# Binding a DUF3757 domain across its strands and loops

How can a small protein cover exposed aromatic rings while also suiting the charged side chains among them? That is the problem posed by this site on a DUF3757 domain-containing protein from Pseudomonadota. All structures and effects on binding here are computational judgments, not measurements.

Target sequence: MYISKKLTVFFSVLSVINTVYAEDHFCPSADLVKKNEKNVQAWENNKLYWQIGYRGWPYAEQIGFDQAFFFPKTHKLDCRYKWINPQQPGTYLWTSVLLSPDANAIVEVSGTNWSKKEDFYNCTSGRPETCAFKIKLKKTP

Starting minibinder: MKRFEIKKEFEQAVPEFWARHAEGEEVQIAISKVPGNPDRIYVSVDFSKATPEFVAKVEAFIAELQAQ

Computed backbone of the complex, before any changes:
Amino acid sequence: MYISKKLTVFFSVLSVINTVYAEDHFCPSADLVKKNEKNVQAWENNKLYWQIGYRGWPYAEQIGFDQAFFFPKTHKLDCRYKWINPQQPGTYLWTSVLLSPDANAIVEVSGTNWSKKEDFYNCTSGRPETCAFKIKLKKTP
Amino acid sequence: MKRFEIKKEFEQAVPEFWARHAEGEEVQIAISKVPGNPDRIYVSVDFSKATPEFVAKVEAFIAELQAQ
């Protein structure tokens, strides 16, 4: 296995993949969502702005990414996270984290982990990095 | 919270409904097991900050699931 050769090319490709990977975006990590769970303002992650759509989980202990939704008609991207209630085993809640709308941007799902439904796509592969999407800026005067 | 009971097989429909209809609503939901019945779940919804329009949508959605 020669990962080191790939790492050198990978550093250059990280610049290209950071461009390609900067074209590929992901839902925030669960840790970042927890850090912002009480934040009432939109917050920045990797040049995108995110806002908690569902809040008020007063006793959450653990959070994990659940799935992502994309609605092409409204360009809504909704990242969903599970919160486990340690005081009631078997109980969980969802937190919704929404990509803030940008009238100058088009959202497109990326990769093979999205399932197309009638009016949305969802990605249930279990980790944010497996649910990629792209942001394309539209420059309209 | 208002608690509804539905078949476990409909669990995934809940986040799909919320994602489709969560247009700035601050509505807490929780999923929990029905004791002694692994084929059913409770869906608990806090409507205290919900718009009447959203309440009606949720109740209709749950009723549809319960009718199956």

The binder meets the target with its first helix and second strand, joined by a loop. Edited residues are always the binder's, and their contact partners are the target's. Each design is compared with the baseline, the best design so far.

## The helix face

Does the binder gain or lose predicted affinity with arginine in place of Ala19 and leucine in place of Ile29? It loses a great deal. Ala19 rests against the target's Phe69 and Phe71, and Ile29 against Trp94. The edited binder has no reliable modelled placement, so neither edit can be singled out.

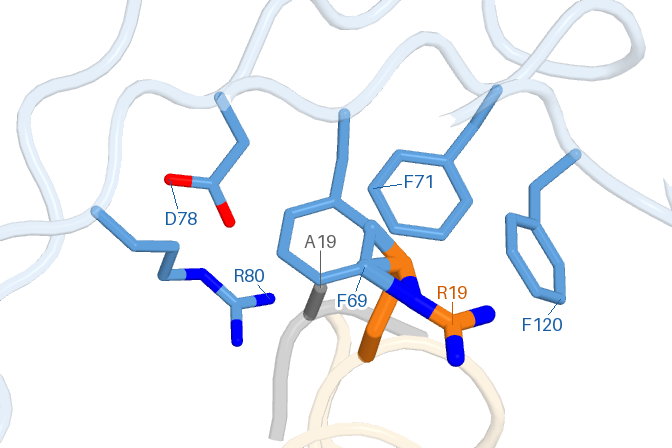
Arginine in place of Ala19 near target Phe69, Phe71 and Arg80, with the old side chain gray, the new one orange and target residues blue. Throughout, dashed lines are the polar contacts of just the one model drawn; the text counts only contacts that most of the models share.

Would arginine in place of Gln12 make the binder hold more firmly? No, less firmly, by prediction. A hydrogen bond to the target's Gln67 gives way to one with Thr124, and other helix contacts with Phe69, Phe71 and Lys76 disappear. The longer side chain may unsettle the helix's fit.

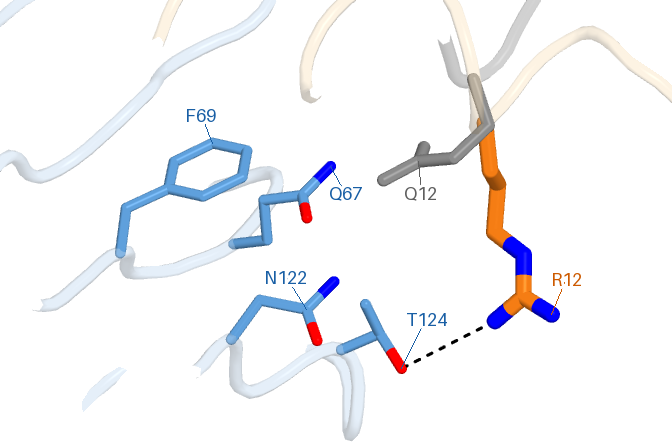
Arginine in place of Gln12, with target Gln67 and Thr124.

Do aspartate in place of Arg20 and glycine in place of Ala22 help or harm? They harm predicted binding. Arg20 forms a salt bridge with the target's Asp119, whereas aspartate brings a like charge close to it. Repulsion is a plausible cause, though glycine, which like Ala22 makes no lasting contact, may contribute.

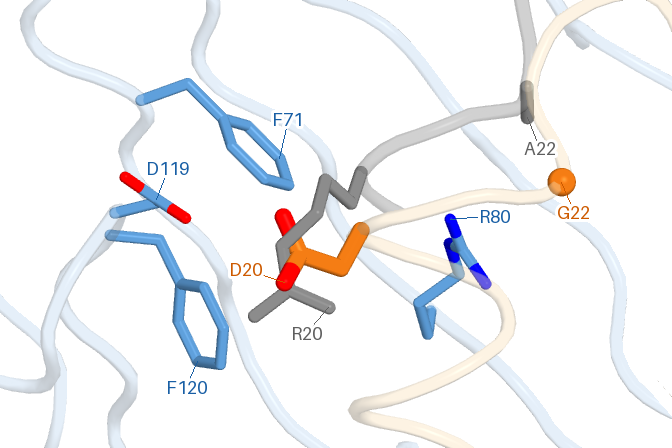
Aspartate in place of Arg20 and glycine in place of Ala22, with target Phe71, Asp119 and Phe120.

## The strand and the end of the helix

What is the net effect of glutamate in place of Ala30 and tyrosine in place of Lys33? Essentially none is predicted. Position 30 trades the target's Leu93 for Thr91, while tyrosine keeps the Gly90 contact and adds Pro89. This stretch of strand seems tolerant.

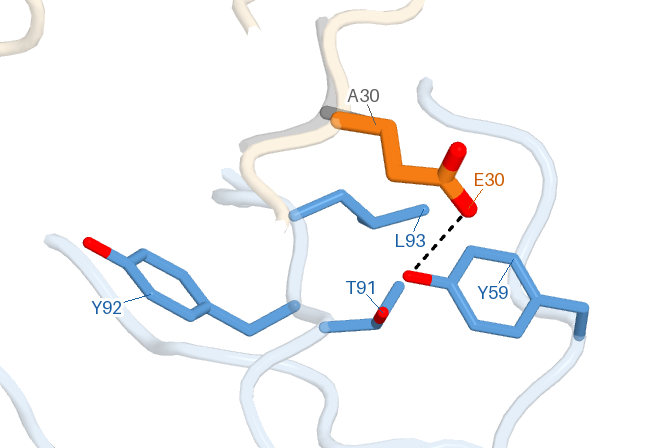
Glutamate in place of Ala30, with target Thr91 and Leu93.

Are tyrosine in place of Trp18 and aspartate in place of Glu23 a help or a hindrance? Neither, in the prediction. Tyrosine lies against the target's Arg80 and aspartate forms a salt bridge with Lys76, partners the old residues only graze. Closer contact brings no evident benefit.

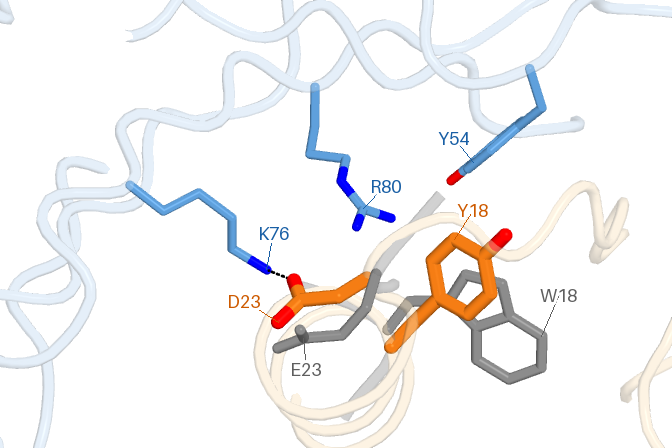
Tyrosine in place of Trp18 and aspartate in place of Glu23, with target Lys76 and Arg80.

Does affinity rise or fall with leucine in place of Ala19 and asparagine in place of Glu23? It is predicted to fall sharply, and no dependable bound arrangement emerges. Glu23 hardly reaches the target, so crowding at position 19, against Phe69 and Phe71, is the likelier cause.

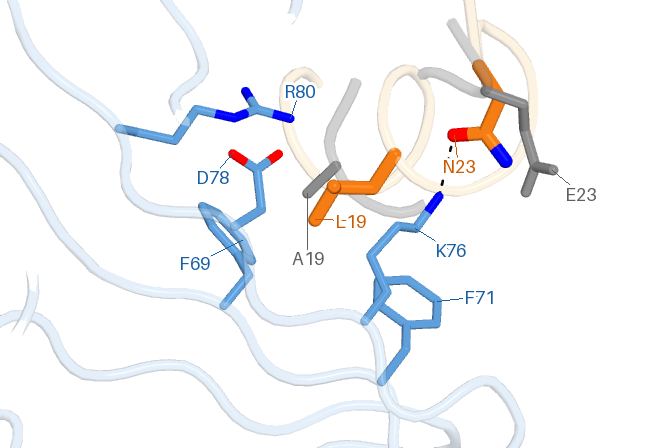
Leucine in place of Ala19 and asparagine in place of Glu23, with target Phe69, Phe71 and Lys76.

Would valine in place of Ile29 and phenylalanine in place of Ile31 tighten the hold? No, the modelled hold is about the same. Both still touch the target's Trp94, and position 31 keeps its backbone pairing with Tyr92. Position 29's backbone bond to Tyr54 and some helix packing go, at no evident net cost.

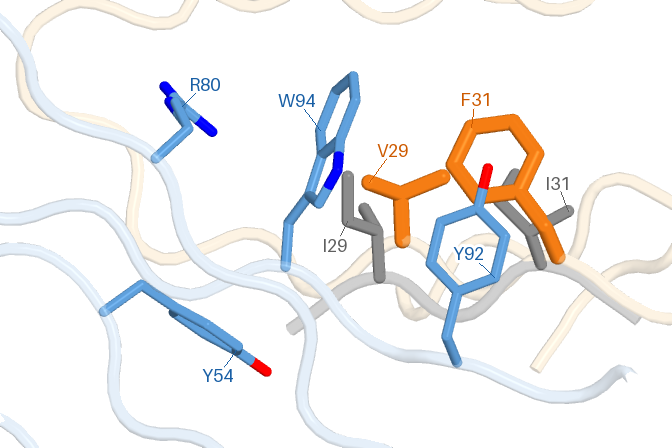
Valine in place of Ile29 and phenylalanine in place of Ile31, with target Tyr54, Tyr92 and Trp94.

Do glutamine in place of Ala19 and aspartate in place of Glu25 help or harm? They harm computed binding. Glutamine gains hydrogen bonds to the target's Asp78 and Arg80, and aspartate reaches Tyr54. However, position 19 loses its backbone bond to Lys76, and packing on Phe69, Phe71 and Leu93 is lost elsewhere. Extra bulk may displace the helix.

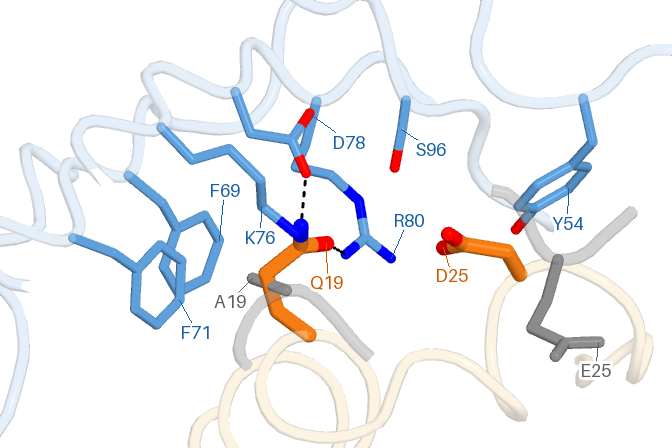
Glutamine in place of Ala19 and aspartate in place of Glu25, with target Tyr54, Asp78 and Arg80.

## Polar side chains on the helix, strand and loop

What is the net effect of phenylalanine in place of Glu16? A predicted loss. Glu16 lies against the target's Phe69 and Phe120 while forming a salt bridge with Lys117. Phenylalanine cannot supply that charge, which may matter, but the new complex is too uncertain to interpret.

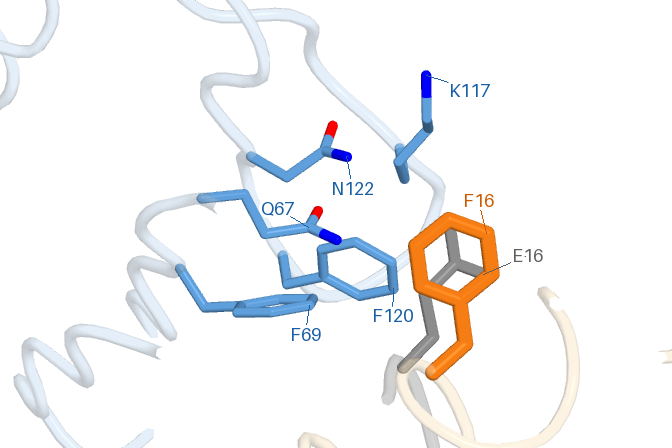
Phenylalanine in place of Glu16, with target Phe69, Lys117 and Phe120.

Is alanine in place of Gln28 a help or a hindrance? Neither, really, by computation. Glutamine touches the target's Tyr54 and hydrogen-bonds to Arg55's backbone, while alanine merely brushes Gly56. Those glutamine contacts appear dispensable.

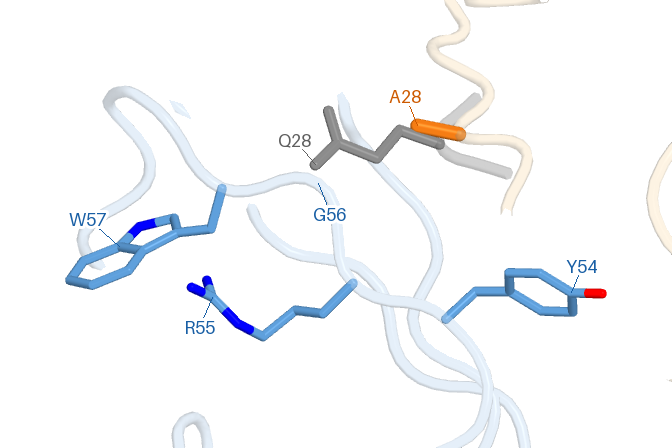
Alanine in place of Gln28, with target Tyr54, Arg55 and Gly56.

Does the binder gain or lose affinity with aspartate alone in place of Glu25? It gains predicted affinity, and this design becomes the baseline. Both residues only skim the target near Gly53, so contacts do not explain the gain. The result does implicate Gln19 in the earlier paired loss.

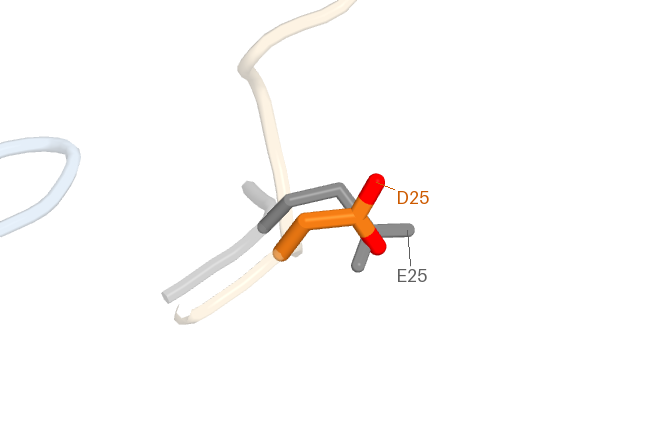
Aspartate in place of Glu25, with no target residue near enough to draw.

Would asparagine in place of Gln12 and arginine in place of Ser32 give a firmer hold? No, a weaker one is expected. Position 32 still touches the target's Thr91, but the shorter asparagine misses Gln67, and the binder's Glu16 loses its bridge to Lys117. Glutamine's reach may matter, though the edits are not separated.

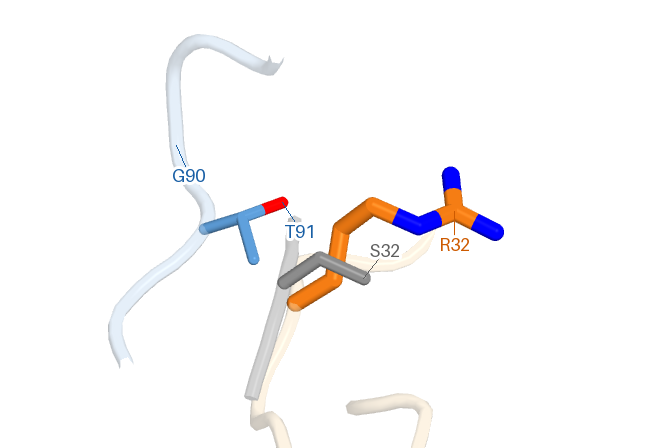
Arginine in place of Ser32, with target Gly90 and Thr91.

## Around the target's Tyr92 and Trp94

Do histidine in place of Pro15 and alanine in place of Ile29 help or harm? They help predicted binding, and both enter the baseline. Histidine gives up proline's contact with the target's Phe69, keeps Trp94, and both packs against and hydrogen-bonds to Tyr92. Alanine still touches Trp94, while the binder's Glu11 and Trp18 gain packing on Tyr92 and Trp94, respectively. The pair may seat these rings more snugly.

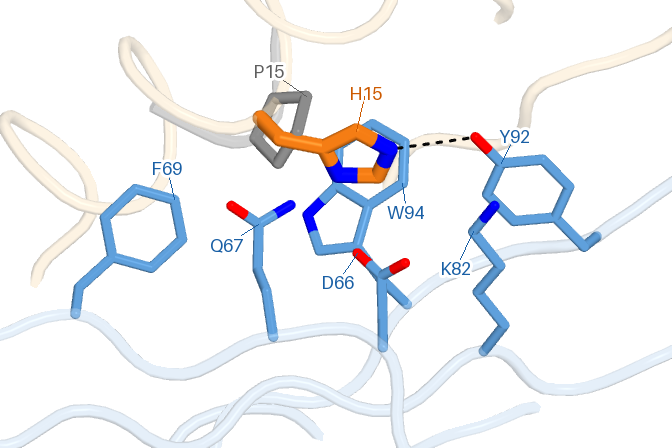
Histidine in place of Pro15, with target Phe69, Tyr92 and Trp94.

What is the net effect of tyrosine in place of both His15 and Arg20? A net loss in modelled binding. Position 15 abandons the target's Tyr92 for Lys82, and position 20 forfeits its salt bridge with Asp119. Either could be responsible, and a new hydrogen bond from the binder's Glu16 to Asn122 does not compensate.

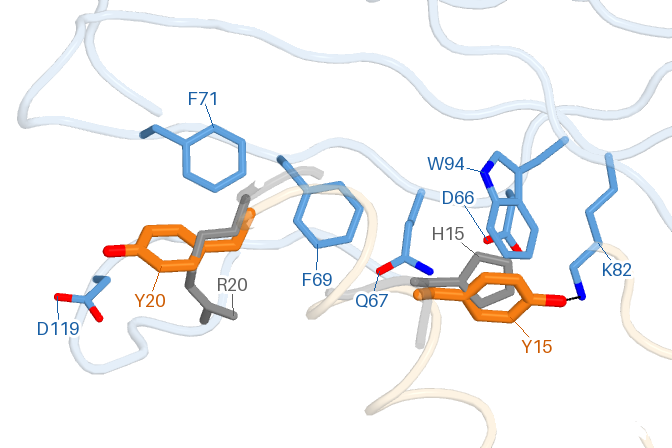
Tyrosine in place of His15 and Arg20, with target Lys82, Trp94 and Asp119.

## The connecting loop and neighboring helix

Are glutamate in place of Asp25 and tyrosine in place of Glu26 a help or a hindrance? A predicted help, and both are carried forward. Where the old residues scarcely meet the target, the restored Glu25 pairs backbone to backbone with Arg55, and Tyr26 lies against that arginine. The binder's Glu23 also engages Lys76 and Leu98. An aromatic ring suits arginine's flat, charged group, but tyrosine's share of the gain is not isolated.

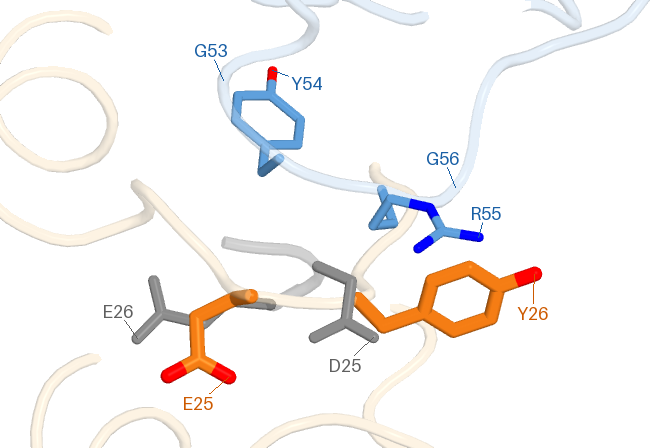
Glutamate in place of Asp25 and tyrosine in place of Glu26, with target Tyr54 and Arg55.

Does affinity rise or fall with glutamate in place of Trp18 and arginine in place of Tyr26? The predicted affinity falls. Glutamate keeps tryptophan's contacts with the target's Tyr54 and Trp94, adding hydrogen bonds to both and a salt bridge with Arg80. Yet position 26 lets go of Arg55, perhaps through repulsion, and other loop contacts with Tyr54 and Leu98 vanish.

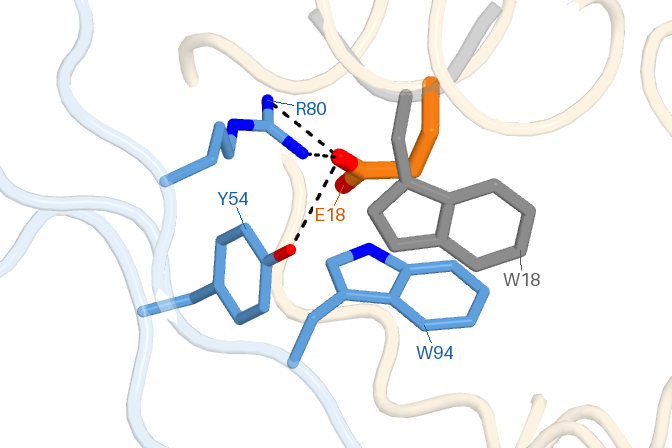
Glutamate in place of Trp18, with target Tyr54, Arg80 and Trp94.

Would aspartate in place of Glu16 and isoleucine in place of Ala22 hold the target more firmly? No, less firmly, as computed. Aspartate keeps the bridge to the target's Lys117 but loses Phe69, and isoleucine loses alanine's contact with Tyr54. Charge alone may not suffice at position 16, though either edit could be at fault.

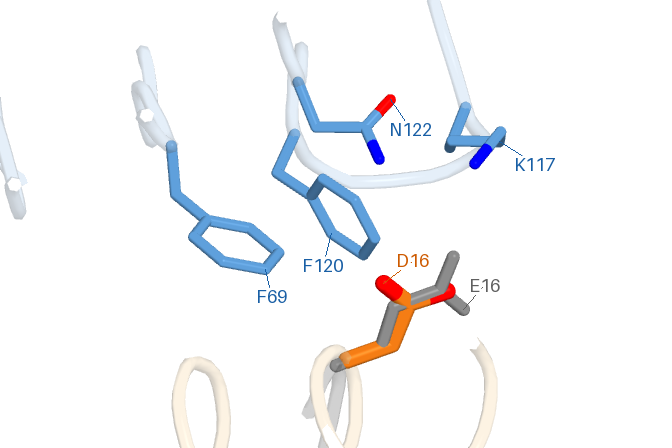
Aspartate in place of Glu16, with target Phe69, Lys117 and Phe120.

## What the target wants

The best design carries histidine in place of Pro15, tyrosine in place of Glu26 and alanine in place of Ile29. Its predicted binding is far better than the starting design's, with a confidently modelled interface.

Final sequence: MKRFEIKKEFEQAVHEFWARHAEGEYVQAAISKVPGNPDRIYVSVDFSKATPEFVAKVEAFIAELQAQ

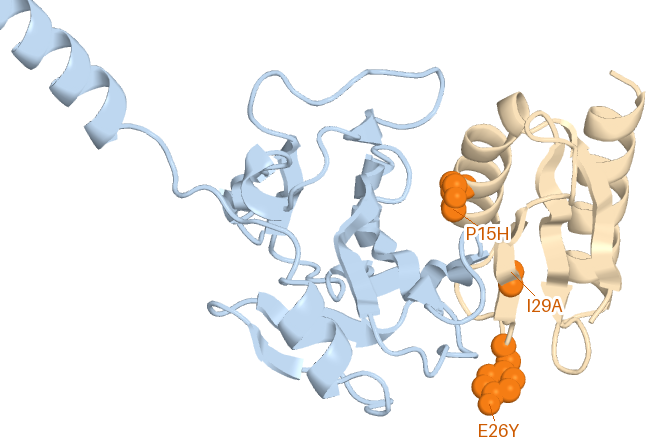
The final complex, with the target pale blue, the binder pale orange and side chains that differ from the start as orange spheres.

On the binder's helix, the predictions favor a small Ala19 against the target's Phe69 and Phe71, flanked by long charged side chains: Glu16 for Lys117 and Arg20 for Asp119. They favor Gln12 reaching the target's Gln67, and His15, introduced together with Ala29, around Tyr92 and Trp94. In the loop they favor an aromatic Tyr26 on the target's Arg55, supported by backbone pairing. Binder position 31 pairs with Tyr92 and accepts either hydrophobic residue tried, while positions 28, 30 and 33 seem permissive.

The predictions argue against bulk at position 19, shortening or neutralizing Glu16, and placing like charges beside the target's Asp119 or Arg55. Much of this evidence comes from paired edits, and it repeatedly suggests that a new hydrogen bond is worth little when the surrounding packing is lost.